The target is a bacterial protein containing a DUF402 domain. Its site combines strands rich in aromatic residues, loops bearing tryptophan, proline and arginine, and a helical stretch of mixed charged and hydrophobic side chains.

Target sequence: MRWESGEIVPWREVWGGRAWLVMPVRVVEDRPDLLAVYLSSQTQLGFPAGSWPWPGGHPWNRGSDTRWRGHGVLSLHRPGGRHAIWVFWFGEKREFRGWYVNLAEPIRRTARGFDTCDQELDVWIRPDGSWELKDDELLDGWVERGRWTAEEVRAIRAEGARVVADVEAGRQWWSDEWAEWTPDPSWTGVDLPPGWDDAP

The binder is a three-helix miniprotein of 79 residues, with the starting sequence: MIFLIFEIYARELEAQLDEELIIYLGKFFIRYGEGLKEYKKKHKDDKKEIKLRELFYKYWKKYSERFLKIYEKYLEEKK

The predicted pose of the binder on its target:
Amino acid sequence: MRWESGEIVPWREVWGGRAWLVMPVRVVEDRPDLLAVYLSSQTQLGFPAGSWPWPGGHPWNRGSDTRWRGHGVLSLHRPGGRHAIWVFWFGEKREFRGWYVNLAEPIRRTARGFDTCDQELDVWIRPDGSWELKDDELLDGWVERGRWTAEEVRAIRAEGARVVADVEAGRQWWSDEWAEWTPDPSWTGVDLPPGWDDAP
Amino acid sequence: MIFLIFEIYARELEAQLDEELIIYLGKFFIRYGEGLKEYKKKHKDDKKEIKLRELFYKYWKKYSERFLKIYEKYLEEKK
């Protein structure tokens, strides 16, 4: 174990050695087989200057208000895992609406927090077990542009298909009890700490 | 995950209208489309960058249509 429950650590999305999104998250659990973190509602998101790798502004960056709107988000990570499970709640009654499989690089722990990189593909798994693949057709465009090789895209798609197959076979690796999890009431939105945009 | 934020916003707006948020999203989409047109006029030989911007515009357009429907419903109910 490395971090204590309630500790705030930076989750950085890194591309080409540069962070393009920084989220100060609260550690829920840090065990040898699971890192669970929570992005609190109204947490300030960081967008490092000059690091966004795509044309136009980052779509999450609203300019004068960069805070996360809506309910907070729980994210479940296994060491070496090639996807994370995000848990979303919606509406005034904080209704659980399913699991979001985020295809991403294995997390990399740093001196202050952890780094990863989103791999575009996502799977939304509804409470009834049905699922929807998100943004799959974009991956072929990324191969053409050199973001990933065809081999890397094949591995990304295979990981997504494997998770779906496991879920359909009753081999979901994460606990269903997370759907009923609630944050400590004292866990309000987190401000970006001084130096959040410094390189590690 | 970049486009995830738009799915979240769409679901929240479908549950409860937030005029400030929907206006922001409408302006964002319009600005991106106008920026793409301007870029193509000024840099028509930069085919790789144009293709990149058009790829992103395809995904914005999908969400823009959903947000426009939400906004039109809001305007009709306001009448």

All structures here are computed, as is every judgment of whether a change helps, harms or preserves binding; nothing is measured. Each trial is compared with the reference, the best design up to that point. Positions always refer to the binder, while residues such as W60 belong to the target unless stated otherwise.

## Trial 1: positions 24 and 59

Two tyrosines are replaced: Y to D at position 24, in helix 2, and Y to K at position 59, in helix 3. The first rests against R62; the second touches L138 and hydrogen-bonds to E137. Predicted affinity increases, and both replacements enter the reference.

The aspartate forms a salt bridge with R62, and the lysine pairs with D135 and E137 while still touching L138. Charge complementarity is the likely benefit, though the two contributions cannot be separated.

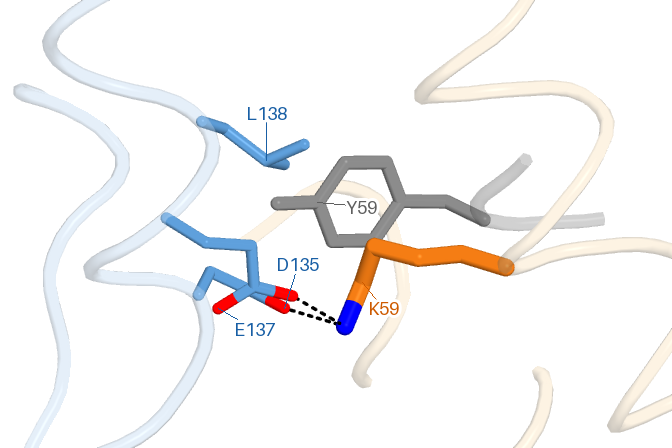
Y to K at position 59 beside D135, E137 and L138, with the old side chain gray, the new one orange and target residues blue. In every panel, a dashed line is a polar contact in that particular model; the text goes by what most predictions agree on, which may be fewer bonds.

## Trial 2: position 2

The replacement is I to F at position 2, in the N-terminal loop, where isoleucine touches P59 and makes a backbone hydrogen bond to W60. It is predicted to be neutral and is not kept. Phenylalanine reaches W52 and W54 as well as P59, but hydrogen bonds from positions 1, 2 and 9 disappear, perhaps cancelling the extra aromatic contact.

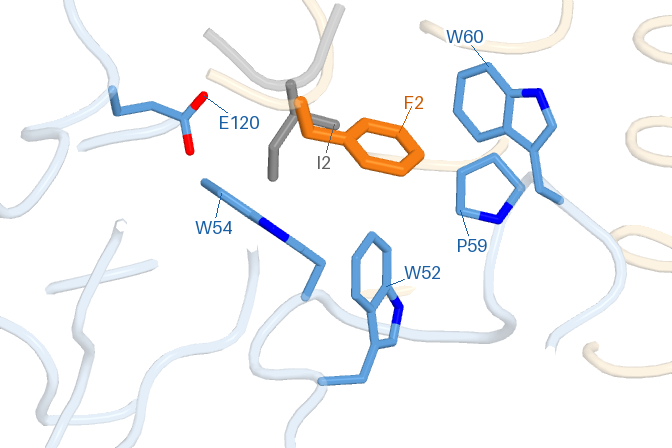
I to F at position 2, with W52, W54, P59 and W60.

## Trial 3: positions 21 and 24

Helix 2 receives L to K at position 21 and D to T at position 24. The leucine lies against R69, and the aspartate pairs with R62. The variant ranks lower and is set aside.

Neither new residue holds a lasting target contact, and the salt bridge from position 18 to R69 is lost. Adding a positive charge while removing a negative one probably suits these arginines poorly.

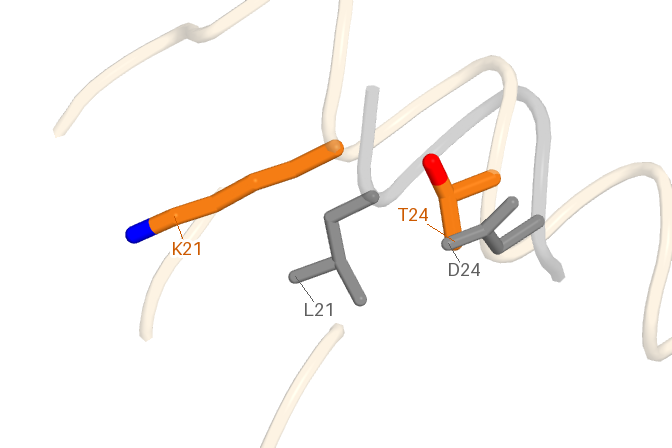
L to K at position 21 and D to T at position 24, with the old binder superimposed on the new pose.

## Trial 4: positions 21 and 52

L to Q at position 21 accompanies L to D at position 52. The former leucine touches R69, while the latter, in helix 3, nestles against G141, W142 and R145. The variant is predicted to bind far worse, and the reference stands.

The complex cannot be modelled reliably, so the new contacts are unknown. Burying a carboxylate beside a tryptophan could be costly, but the glutamine may also contribute.

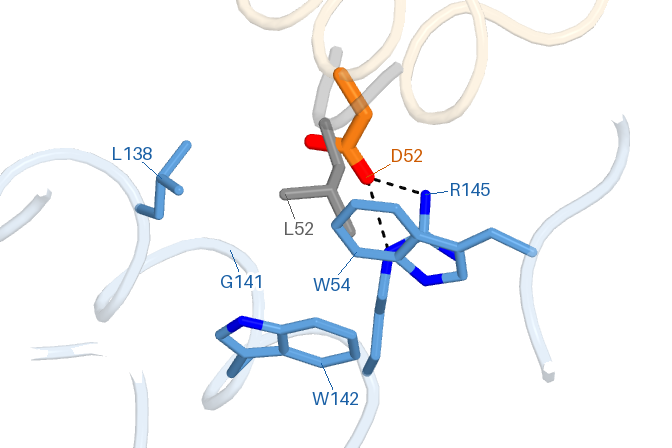
L to D at position 52, with G141, W142 and R145.

## Trial 5: positions 8, 11 and 56

This trial combines I to L at position 8, R to E at position 11 and F to I at position 56. In helix 1, the isoleucine touches W68 and F88, and the arginine F90 and W124; in helix 3, the phenylalanine meets W54, L138 and W142. Predicted affinity is essentially unchanged, and none is retained.

The leucine keeps only F88, the glutamate touches F90 and pairs with R97, and the new isoleucine contacts W54 and P55. The added salt bridge may offset the reduced packing.

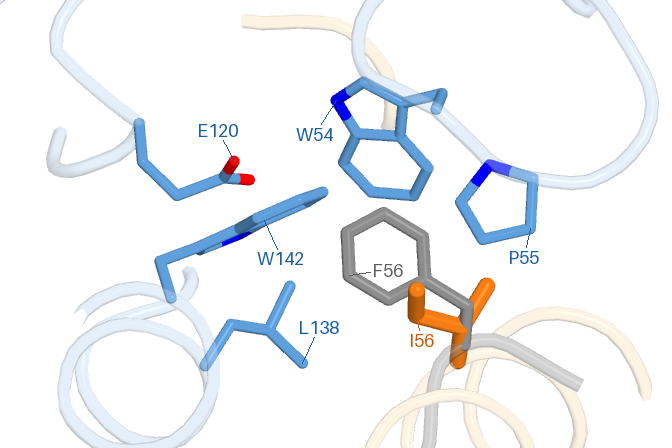
F to I at position 56, with W54, P55, L138 and W142.

## Trial 6: position 48

K to Y at position 48 replaces a helix 3 lysine lying against E144. The replacement is predicted to weaken binding and is dropped. Tyrosine still touches E144, but position 8 loses W68 and position 56 loses W54, while other contacts appear. Removing a positive charge near the glutamate may matter, although the contacts offer no clear explanation.

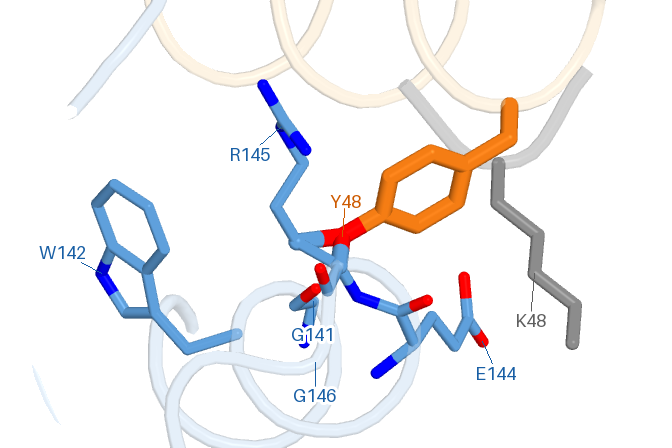
K to Y at position 48, with E144 and R145.

## Trial 7: positions 3, 7 and 49

The replacements are F to I at position 3, E to L at position 7 and E to V at position 49. The original residues respectively contact L138, graze K134 and form a salt bridge with R145. Predicted affinity decreases sharply, so the reference is unchanged.

No dependable binding geometry emerges. The loss of two acids near basic target residues is a plausible cause, as is the loss of the aromatic ring.

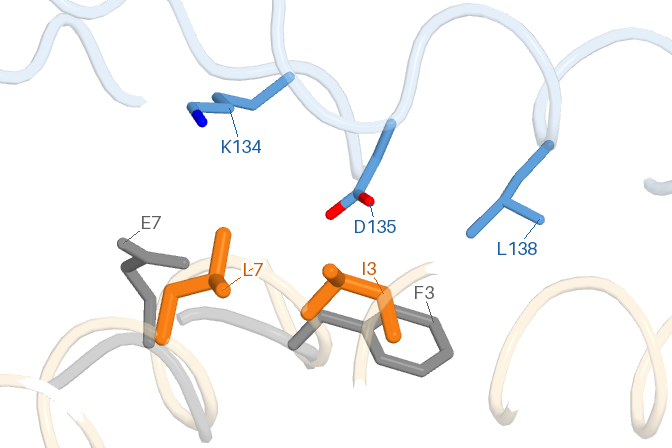
F to I at position 3 and E to L at position 7, with K134, D135 and L138.

## Trial 8: positions 9 and 60

Y to D at position 9 is paired with W to L at position 60. The tyrosine hydrogen-bonds to R62 and touches R69, and the binder's tryptophan rests on P59. The variant ranks about level with the reference and is not adopted.

The leucine makes no persistent contact. The new aspartate pairs with R62 as the one at position 24 lets go, suggesting that one salt bridge is simply traded for another.

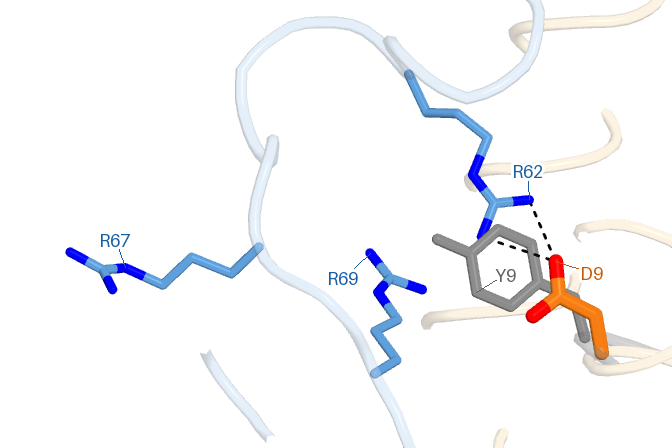
Y to D at position 9, with R62, R67 and R69.

## Trial 9: position 6

In helix 1, F to V at position 6 replaces a ring that lies against P59. The variant is predicted to bind better and becomes the reference.

Valine touches W60 instead. Position 2 gains H58, position 8 gains W86, and position 11 hydrogen-bonds to Y100, although position 1 loses contacts. In this sequence, the smaller side chain may let the helix settle differently against the strands.

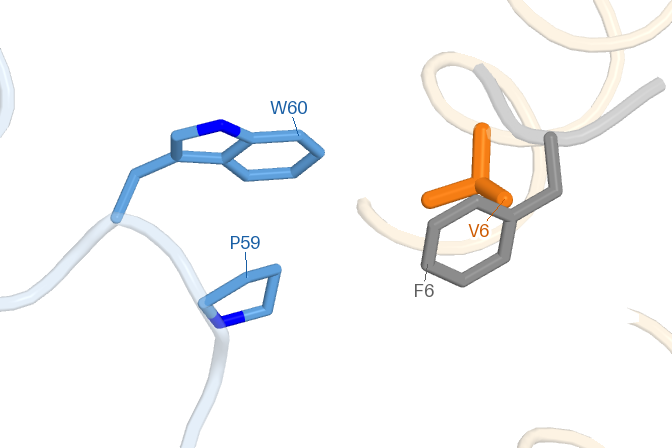
F to V at position 6, with P59 and W60.

## Trial 10: position 4

L to F at position 4 alters a helix 1 residue seated against W86, Y100 and D122. The replacement is predicted to be deleterious, and leucine stays. The ring contacts W86, F88 and Y100, but position 8 loses W86. The extra bulk may disturb how the neighboring helical turn fits.

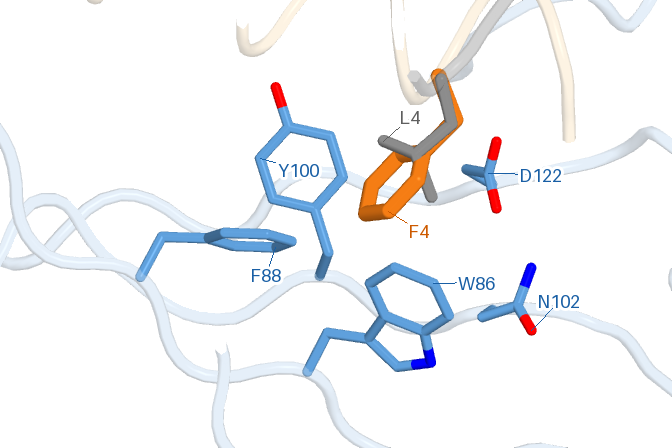
L to F at position 4, with W86, F88, Y100 and D122.

## Trial 11: position 28

In helix 2, F to N at position 28 replaces a side chain lying along G57, H58 and P59. Predicted affinity holds about steady, and phenylalanine remains in the reference. The binder shifts, with asparagine hydrogen-bonding to the P59 backbone and touching R62. These interactions, with gains at position 1, may compensate for packing lost here and at positions 3 and 8.

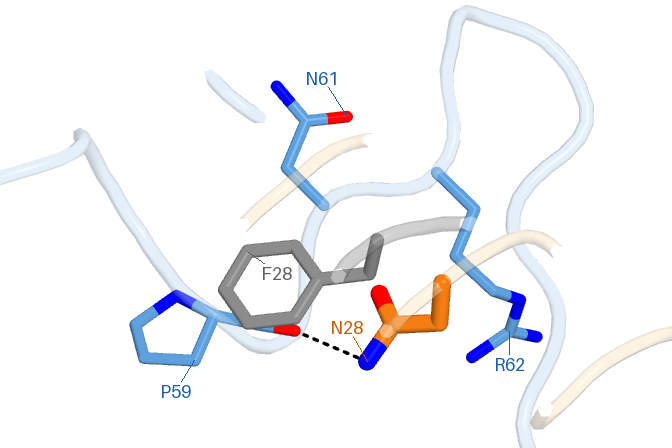
F to N at position 28, with P59, N61 and R62, and the old binder overlaid on the new pose.

## Trial 12: position 56

F to I at position 56 now appears alone, where phenylalanine touches P55, L138 and W142. The variant ranks lower and is not carried forward.

As in trial 5, isoleucine reaches only W54 and P55. It seems too short to span the gap between the target's loop and helix, a cost that the accompanying replacements or the different reference may have masked earlier.

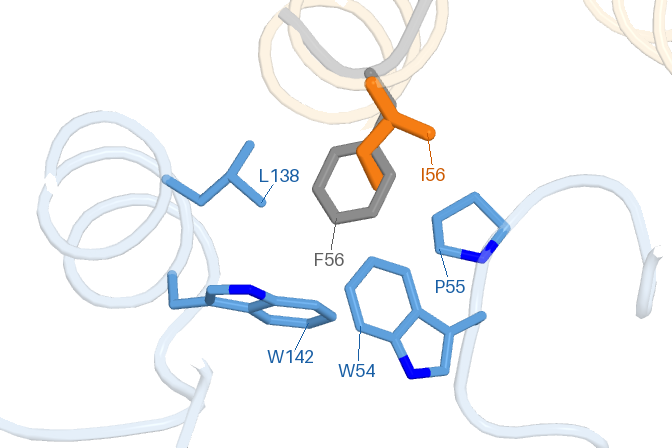
F to I at position 56, with W54, P55, L138 and W142.

## Trial 13: position 49

E to Q at position 49 changes the helix 3 glutamate that pairs with R145. This is predicted to weaken binding greatly, and glutamate is retained.

Glutamine hydrogen-bonds to R145 and touches P55, but cannot form a salt bridge. Because the two side chains are nearly identical in size, charge is the likely difference. Its removal may also have contributed in trial 7.

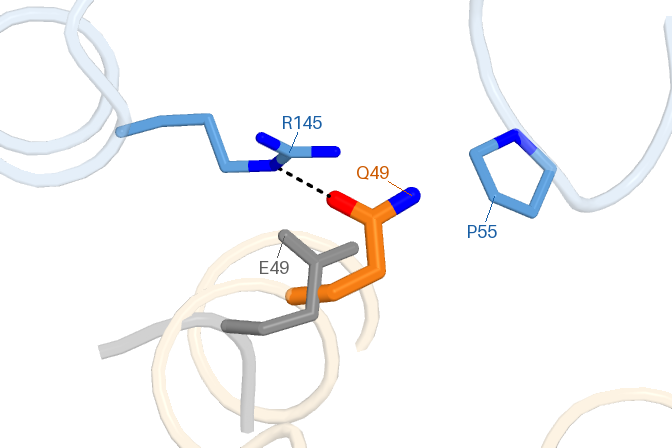
E to Q at position 49, with P55 and R145.

## Trial 14: positions 2, 15 and 21

I to V at position 2 joins A to M at position 15 and L to Q at position 21. The isoleucine contacts W20, W54 and H58, the alanine just brushes F90, and the leucine meets R69. The variant ranks far lower and is discarded.

Its placement is too uncertain for contacts to be read. Every variant lacking leucine at position 21 has ranked lower, though always with other replacements present.

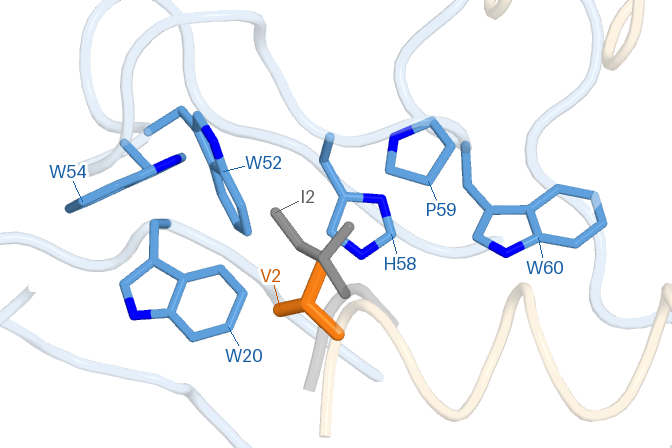
I to V at position 2, with W20, W54, H58 and W60.

## Trial 15: position 53

R to F at position 53 replaces a helix 3 arginine that touches P55 and G56. The replacement is predicted to be beneficial and joins the reference.

Phenylalanine itself has no stable target contact, so the effect is probably indirect. In helix 1, position 4 gains F88, position 8 gains F90, and position 7 pairs with K134, while positions 2 and 3 lose contacts.

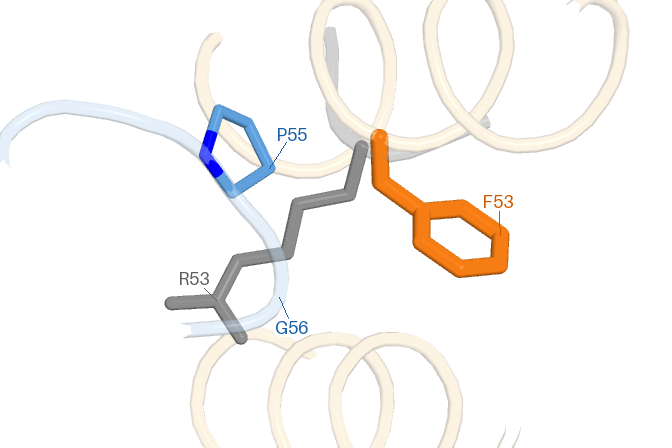
R to F at position 53, with P55 and G56.

## Trial 16: positions 6, 8 and 28

V to F at position 6 is combined with I to V at position 8 and F to N at position 28. In the reference, the valine has no regular partner, the isoleucine touches W68, F88, F90 and W124, and the phenylalanine lies on P59 and W60. Predicted affinity increases, and all three are kept.

The restored ring at position 6 meets P59, and valine at position 8 retains F88, F90 and W124. Asparagine hydrogen-bonds to R62 and to the backbone of P59 and W60. No single replacement can be credited, and comparison with trials 9 and 11 suggests that their effects depend on the surrounding sequence.

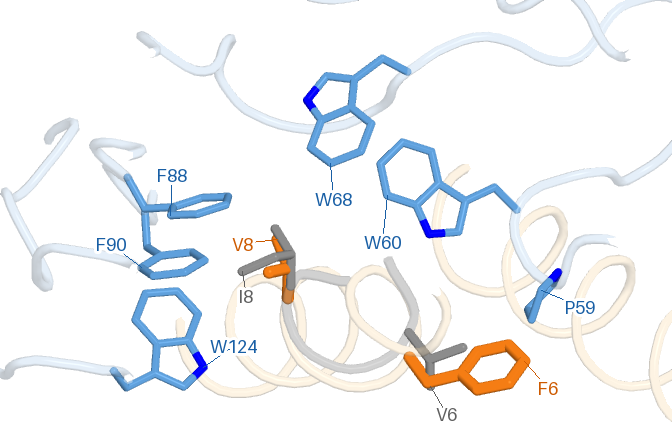
V to F at position 6 and I to V at position 8, with P59, W68, F88, F90 and W124.

## The resulting interface

The design from trial 16 is the best overall and ranks far higher than the start. Its sequence is: MIFLIFEVYARELEAQLDEELIIDLGKNFIRYGEGLKEYKKKHKDDKKEIKLFELFYKKWKKYSERFLKIYEKYLEEKK

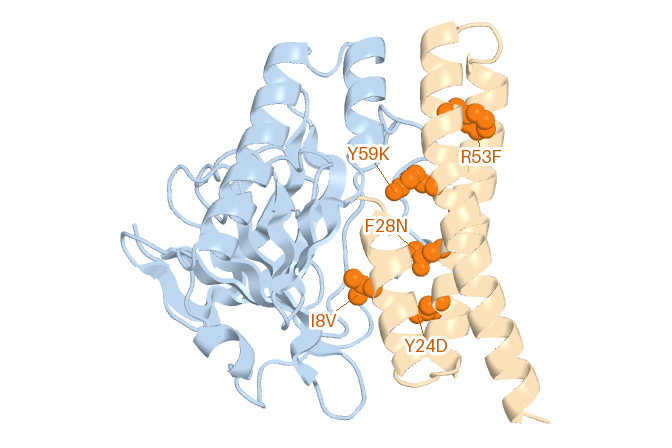
The whole final complex, with the target pale blue, the binder pale orange and side chains that differ from the start as orange spheres.

The predictions favor a hydrophobic center bordered by matched charges. The binder's M1, I2, L4, I5 and V8 cover an aromatic surface that includes the target's W60, W86, F88 and Y100, with leucine preferred to phenylalanine at position 4. The binder's L52 and F56 span the target's P55 and W142, and at position 56 the ring is preferred to isoleucine. Positions 6 and 28 depend on context, with phenylalanine and asparagine in the best design.

At the border, the clearest predicted preference is for glutamate at position 49, opposite R145. Aspartate at position 24, facing R62 and R69, and lysine at position 59, facing D135 and E137, are favored as a pair. Lysine is preferred to tyrosine at position 48, and phenylalanine to arginine at position 53. The predictions argue against neutralizing position 49, enlarging position 4 or shortening position 56 and, less certainly because the evidence comes from combined replacements, against polar residues at positions 21 and 52.